Researcher: How does a small helical protein grip a site built mostly of loops, where greasy side chains sit among charges and polar backbone groups? That is the problem posed by a Bacillota phosphomevalonate dehydratase small subunit-like domain-containing protein.

The target sequence, possibly a single domain, is: MKKIRIKGRSEFPGCVQAEAIVSRKPLEGFTNCNFVHGYTTERNHPLFKVCYTDKVLVYPYPRGSGGFVYYGLGAKPAAFVHTESCPLTVNCAMTGRIPSMTDFEMDPLDYIETGDIVLVNADEGYIEITKRNQEVTI

The starting minibinder, our first template, is: MSNKEILKIVKGGNKGADEYIKEKLGDKYDPENSVDLRKEVYVEFLDEIEEKLEVTEESDEEYDELSDLAVEVMKAYFAAN

Predicted complex (target, then binder):
Amino acid sequence: MKKIRIKGRSEFPGCVQAEAIVSRKPLEGFTNCNFVHGYTTERNHPLFKVCYTDKVLVYPYPRGSGGFVYYGLGAKPAAFVHTESCPLTVNCAMTGRIPSMTDFEMDPLDYIETGDIVLVNADEGYIEITKRNQEVTI
Amino acid sequence: MSNKEILKIVKGGNKGADEYIKEKLGDKYDPENSVDLRKEVYVEFLDEIEEKLEVTEESDEEYDELSDLAVEVMKAYFAAN
Repeated sequence: MKKIRIKGRSEFPGCVQAEAIVSRKPLEGFTNCNFVHGYTTERNHPLFKVCYTDKVLVYPYPRGSGGFVYYGLGAKPAAFVHTESCPLTVNCAMTGRIPSMTDFEMDPLDYIETGDIVLVNADEGYIEITKRNQEVTI
Repeated sequence: MSNKEILKIVKGGNKGADEYIKEKLGDKYDPENSVDLRKEVYVEFLDEIEEKLEVTEESDEEYDELSDLAVEVMKAYFAAN
């Protein structure tokens, strides 16, 4: 079984493994997010109504004015992989108390697809990707 | 339910939600289940708002009103102790 390890920076400690869901687009941290059911309601979003509960949520960063506190109270990802670092990513991770990483040595978006299994080891500062068996083409 | 009715119940906090539930359930209302019942009501409201959002044009004034109402319902849900 092929595993890919990428080093990064811890935003909040923890070690967890789960199925990943991937978005190249940020998530609203206040409006257009249903924190009760755990999904975005933004119509054109890649994760529109895709539940993030107990998933490794791979995305750039949360947008908005701080509504992301509801991650800690509501439906909760298993971990964050923030593909871009900004002031809000650390605050989101800490407020939610969710294992989180950012500032990777290689772009996680080049390696992770929705359905892959991702170990997020924010205690040791790396992620480990197990690809689903997929046909290798071209 | 109308958006005005939902907003009125939500603005009444736990008391407003409990009054709505009592009116709806009558003799079947059990106050020992009040927290769970309030949460169920708010989920129903949120699901209804999302159904309306899906058929409302983003340029329509009602779209922003529904979006704001959904936020108020979520705030009430997380405060429904």

Modeller: Every structure and binding outcome here is computed, not measured. On the binder's third helix, L46, D47 and E50 face target residues between N34 and T41, while E54 pairs with target K49 and nearby backbone bonds to target R43. The fourth helix sets V71, M74, Y77 and F78 against the target's F30 to V36 loop, with F78 also reaching the helical Y70 and L73.

Researcher: Hypothetically, would V43S make this binder worse or better?

Modeller: Worse, by prediction. Binder V43, on the third helix, grazes target V36 and H37, and serine only brushes H37. Binder L46 also loses target N34, and E50 its salt bridge to target K49. Valine may help seat the helix despite its light contact.

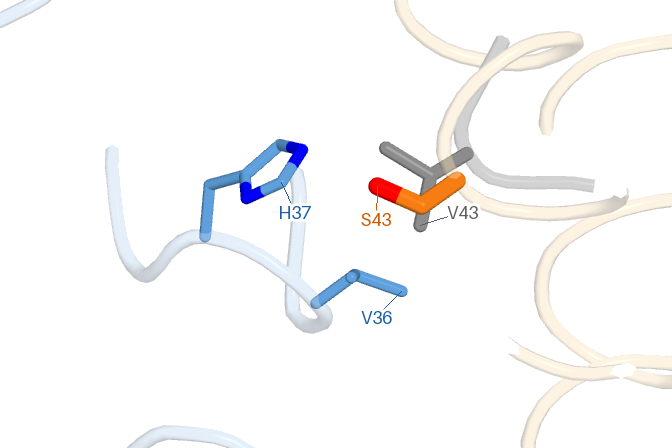
V43S beside target V36 and H37, with the old side chain gray, the new one orange and target residues blue. In every panel, a dashed line is a polar contact in that particular model; the discussion ignores those that don't recur across predictions.

Researcher: Does the V43Q variant bind less or more avidly than the template?

Modeller: Much less avidly, the predictions say. Replacing valine's light touch with a longer, polar side chain leaves no reliable placement for the binder. Along with serine, this suggests that a compact nonpolar residue suits the spot.

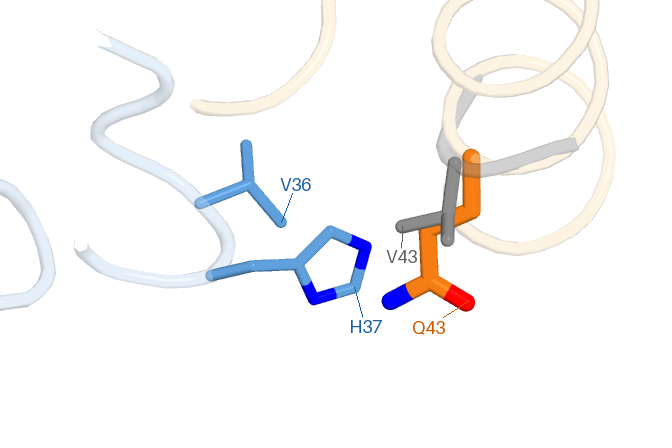
V43Q with target V36 and H37.

Researcher: What happens to affinity when E54D is introduced?

Modeller: Predicted affinity rises, and this becomes the template. Near the end of the third helix, aspartate keeps glutamate's salt bridge to target K49 and adds a hydrogen bond from its backbone to target R43. Binder E58 comes to rest against that arginine, though E50 leaves target T41. The shorter acid may let this end of the binder settle closer.

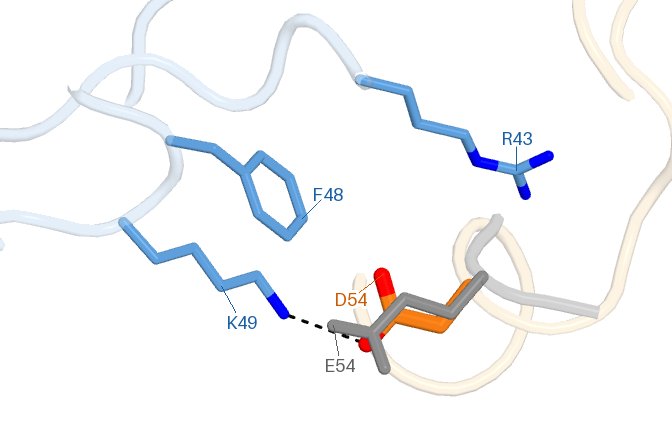
E54D with target R43, F48 and K49.

Researcher: After Y77D, how well does the binder bind?

Modeller: Probably far less well. Binder Y77, on the fourth helix, lies against target V36, and with aspartate the complex cannot be modelled with confidence. A small charged group is presumably a poor replacement for a ring covering a hydrophobic side chain.

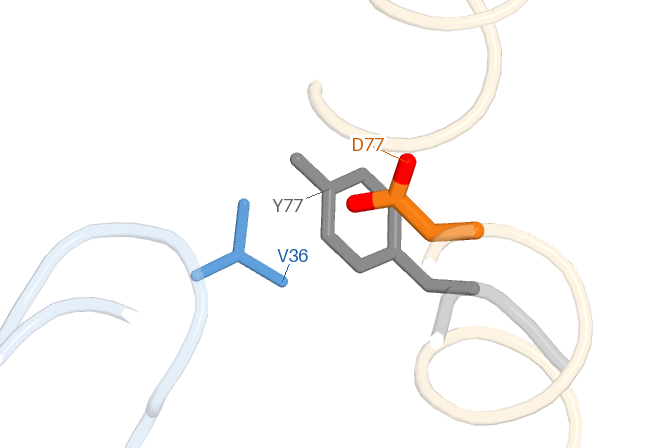
Y77D with target V36.

Researcher: Should M74Q be considered a gain-of-binding variant?

Modeller: Yes, it is predicted to gain binding, so the template now carries E54D+M74Q. Methionine on the fourth helix rests against target C33, N34 and F35, whereas glutamine hydrogen-bonds to the backbone of C33 and F35. Loops often leave backbone groups without partners, and an amide of about methionine's length seems well placed to satisfy these.

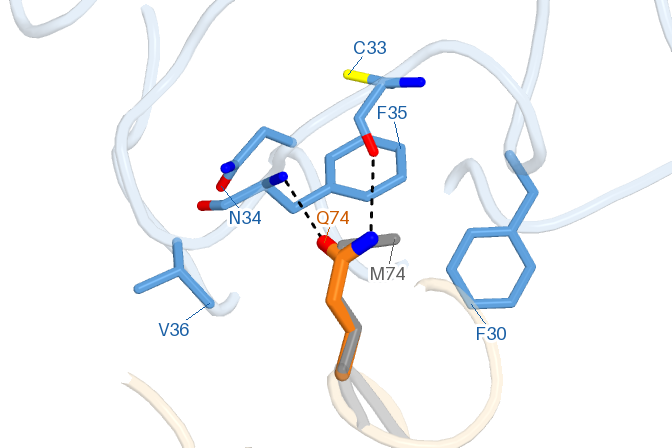
M74Q with target F30 and C33 through V36.

Researcher: Would V43S make this updated template worse or better?

Modeller: Worse in the models, as before. Serine again gives up the slight touch on target V36 and keeps that on H37. This time the distant loss is binder V71's contact with target T31, which hints at a general shift in seating.

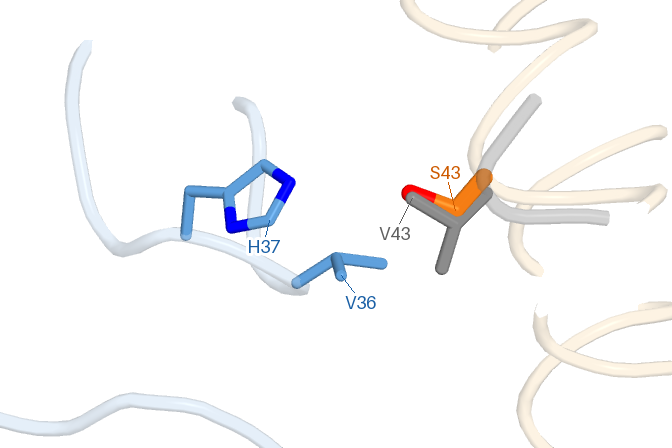
V43S with target V36 and H37.

Researcher: Is the E50A variant a less or more avid binder than the template?

Modeller: Far less avid, as computed. From the third helix, binder E50 hydrogen-bonds to target N34 and Y39 and leans on the tyrosine. Alanine has neither the reach nor the polar tip, which may explain why no convincing complex emerges.

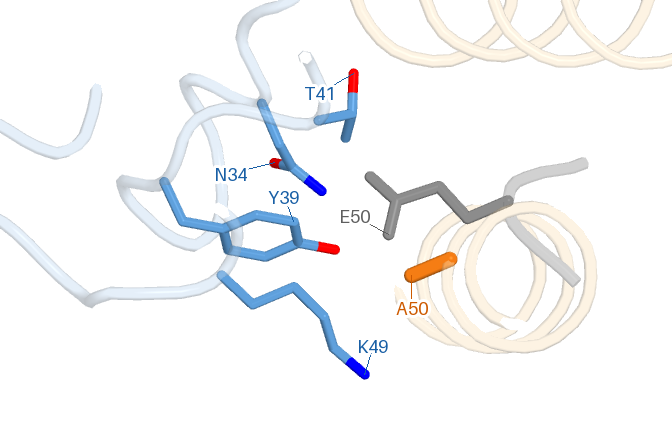
E50A with target N34, Y39, T41 and K49.

Researcher: What does Q74F do to affinity?

Modeller: Predicted affinity falls sharply. The ring touches target C33, N34 and V36 but cannot form glutamine's hydrogen bonds. Binder L46, E58 and K75 lose their contacts with target N34, R43 and F30, respectively. Binder E50 regains target T41 and binder Y63 bonds to target N32, but these apparently cannot compensate.

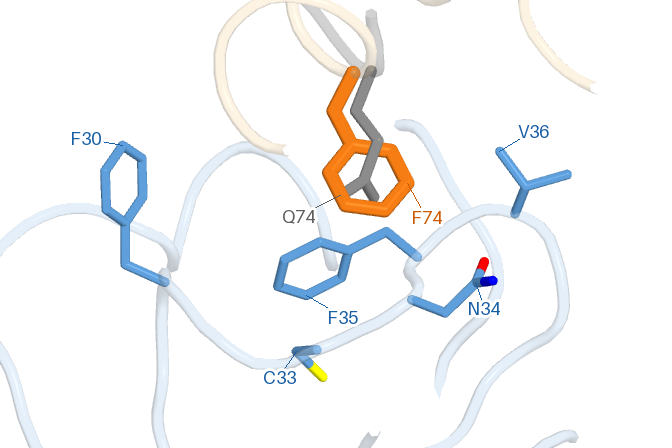
Q74F with target F30 and C33 through V36.

Researcher: How well does the binder do after F78L?

Modeller: Probably much less well. Late in the fourth helix, binder F78 nestles among target F35, V36, Y70, L73 and G74. Leucine reaches only Y70 and L73, while binder L46 and V71 slip from target N34 and T31. Hydrophobicity alone seems insufficient without the ring's breadth.

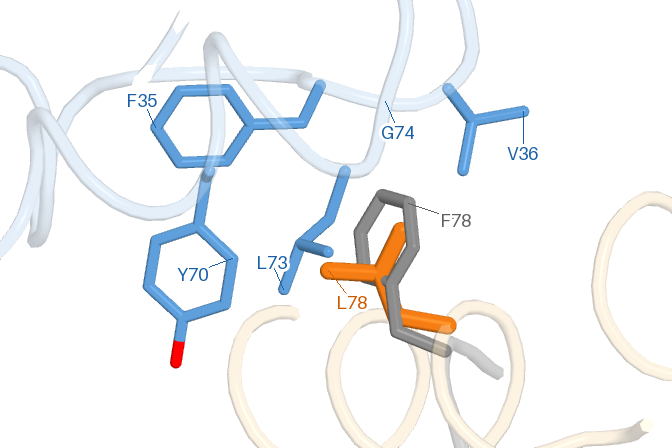
F78L with target F35, V36, Y70, L73 and G74.

Researcher: Does E50Y count as a gain-of-binding variant?

Modeller: No, it is expected to lose binding. Tyrosine lies against target N34 and T41, but glutamate's hydrogen bonds to N34 and Y39 disappear. The setback is milder than with alanine, perhaps because a large side chain still supplies some contact.

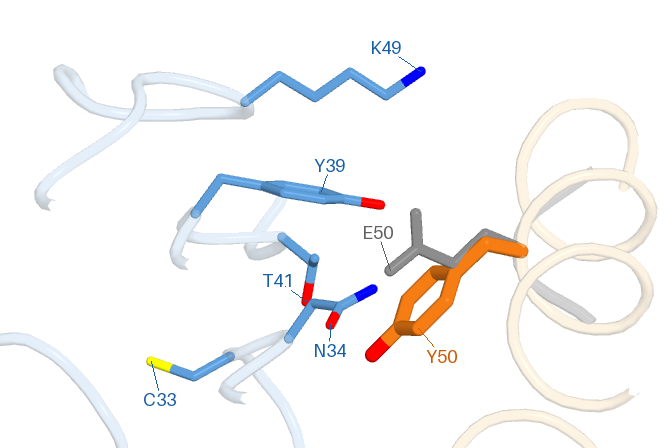
E50Y with target C33, N34, Y39, T41 and K49.

Researcher: Hypothetically, would E58F make the binder worse or better?

Modeller: The prediction is worse. Binder E58, in the loop after the third helix, rests against target R43. Phenylalanine keeps that contact and adds target N44, but the backbone of binder L53 no longer bonds to R43. The extra surface may come at the cost of the arginine's positioning.

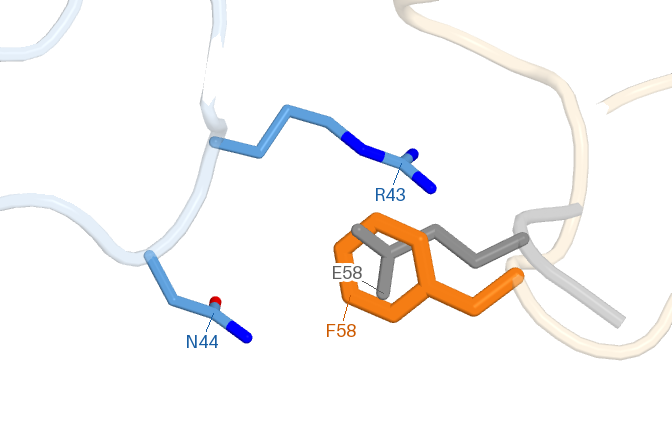
E58F with target R43 and N44.

Researcher: Does the F78K variant bind less or more avidly than the template?

Modeller: Much less avidly, by prediction, and its position on the target becomes uncertain. Lysine would put a charge where the ring sat among target F35, V36, Y70 and L73, and burying it there is probably costly.

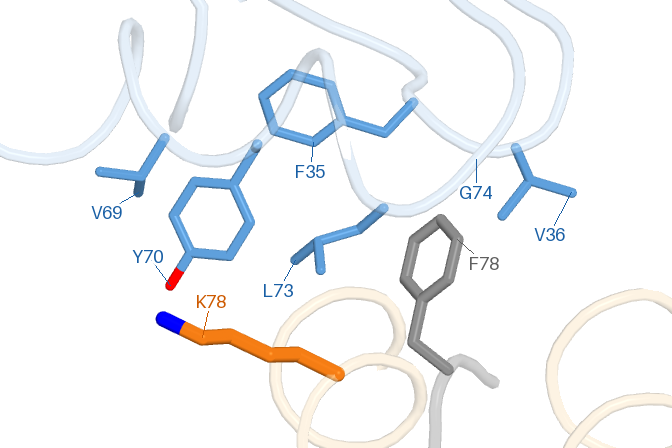
F78K with target F35, V36, V69, Y70, L73 and G74.

Researcher: What happens to affinity with E58I?

Modeller: Computed affinity falls. Isoleucine only skims target R43, and the backbones of binder L53 and T56 both release that arginine. Binder D60 forms a salt bridge to it instead, and E50 gains contact with target T41 and K49. Both hydrophobic replacements disturb the backbone's hold on R43, so glutamate may help maintain it.

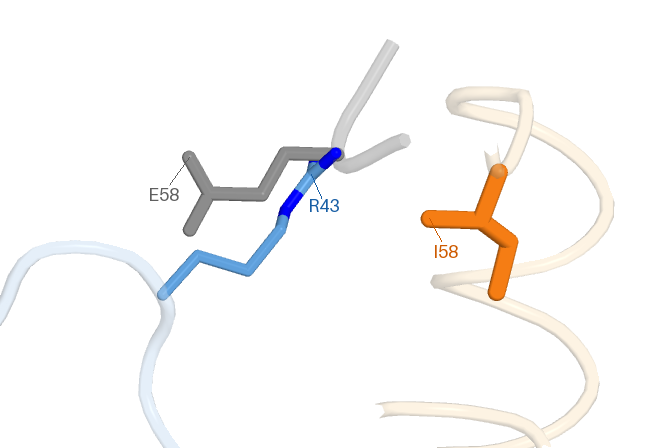
E58I with target R43, the old binder overlaid on the new pose.

Researcher: After T56D, how well does it bind?

Modeller: Probably less well. Binder T56, in the same loop, bonds to target R43 through its backbone, while aspartate makes no lasting target contact. Binder L53 and E58 also let go of R43. Binder D60 pairs with it, and binder E50 and Y63 pick up target T41 and N32. The edit seems to rearrange the loop, so adding an acid near an arginine need not help.

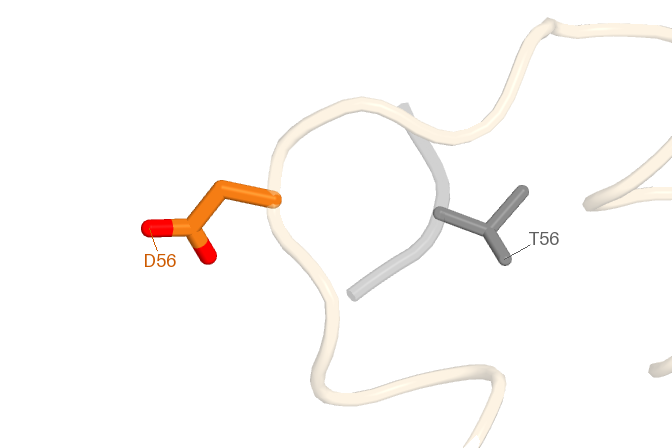
T56D with the old binder overlaid on the new pose and no target residue near enough to draw.

Researcher: Should E50P be considered a gain-of-binding variant?

Modeller: No, it is predicted to lose binding heavily, with no trustworthy arrangement of the complex. Proline cannot reproduce glutamate's bonds to target N34 and Y39, and it may distort the third helix. Alanine also fares very poorly, though, so distortion need not be the cause.

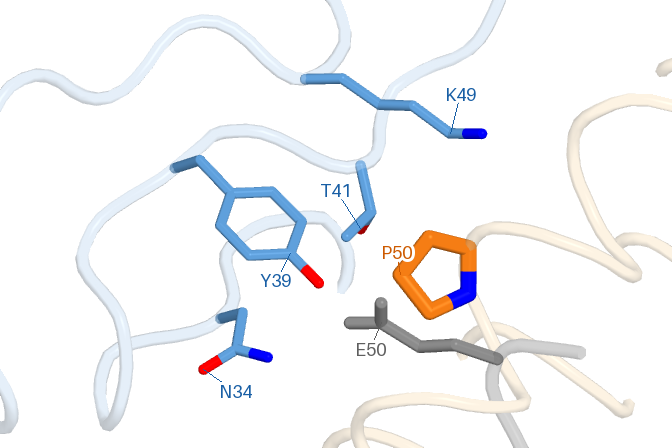
E50P with target N34, Y39, T41 and K49.

Researcher: Would F78Y make the binder worse or better?

Modeller: Far worse, in the models. Tyrosine retains the contacts with target V36, Y70, L73 and G74 and trades packing against F35 for a hydrogen bond to its backbone. Those contacts do not explain so large a drop, although the pocket may accommodate a hydroxyl poorly.

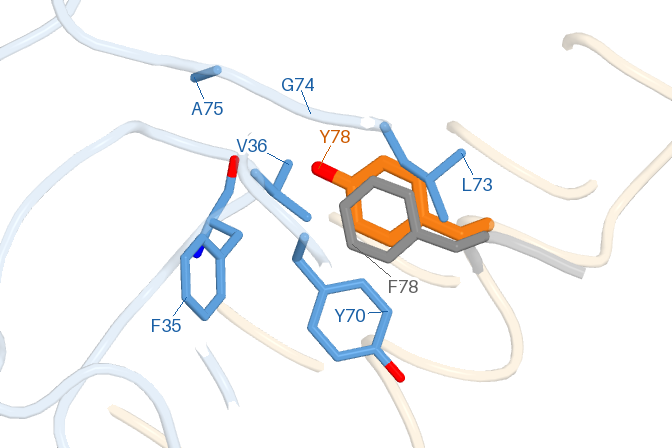
F78Y with target F35, V36, Y70, L73, G74 and A75.

Researcher: Is the F78V variant less or more avid than the template?

Modeller: It is predicted to be far less avid. Valine touches target F35 and L73 but misses V36, Y70 and G74. Binder E50 and Q74 add packing against target N34 and F35, respectively, yet the pocket is presumably left underfilled, as with leucine.

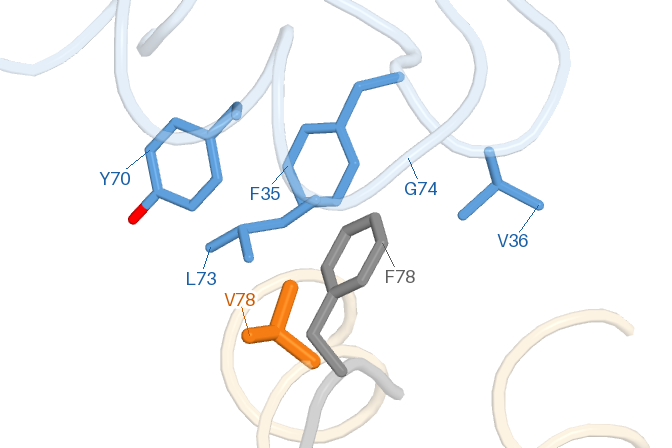
F78V with target F35, V36, Y70, L73 and G74.

Researcher: What happens to affinity when Q74N is introduced?

Modeller: Predicted affinity drops steeply. Asparagine keeps the bond to the backbone of target F35 but loses that to C33. Binder L46, E58 and V71 also part from target N34, R43 and T31. The same amide on a chain one carbon shorter apparently cannot span the loop.

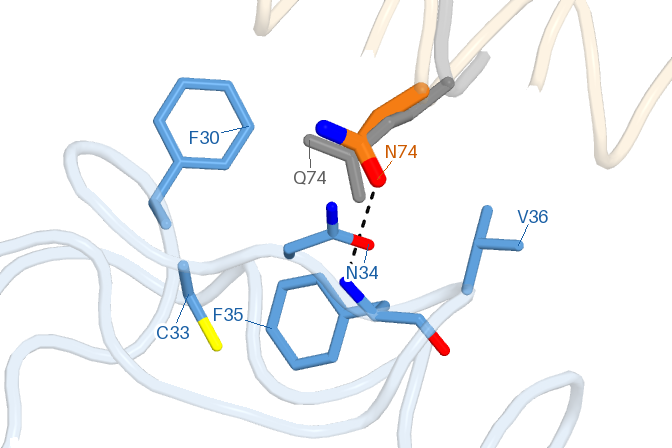
Q74N with target F30 and C33 through V36.

Researcher: Which design comes out best overall?

Modeller: The E54D+M74Q template, which has a confidently modelled interface and is predicted to bind far better than the starting design.

Its sequence is: MSNKEILKIVKGGNKGADEYIKEKLGDKYDPENSVDLRKEVYVEFLDEIEEKLDVTEESDEEYDELSDLAVEVQKAYFAAN

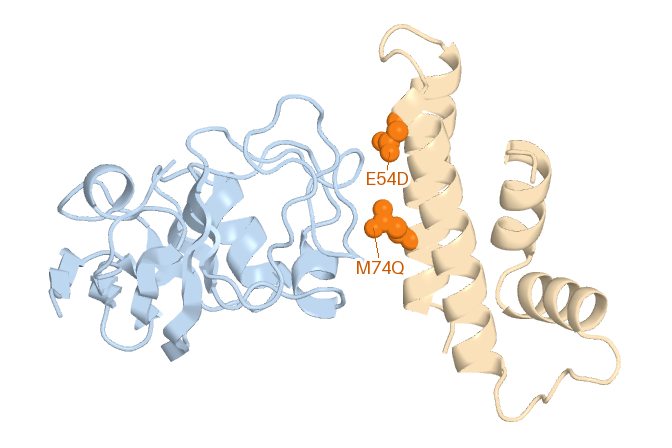
The final complex, with the target pale blue, the binder pale orange and side chains that differ from the start as orange spheres.

Researcher: So what does this target want from a binder?

Modeller: The predictions favor a plain phenylalanine at binder position 78 for the hydrophobic pocket, a glutamine at 74 long enough to bond to the backbone of target C33 and F35, and a glutamate at 50 for target N34 and Y39. At 54 they prefer aspartate to glutamate opposite target K49. They also favor keeping binder Y77 against target V36, V43 at the edge, and T56 and E58 in the loop that cradles target R43. Binder L46, D47, L53, V71 and K75 make contacts too, but their preferences are untested.

The changes to avoid are smaller, charged or hydroxyl-bearing side chains at 78, a ring or shorter amide at 74, loss of the acid at 50, polar residues at 43, aspartate at 56 or 77, and hydrophobic residues at 58. In these models, a new contact often fails to repay disturbing the ones already in place.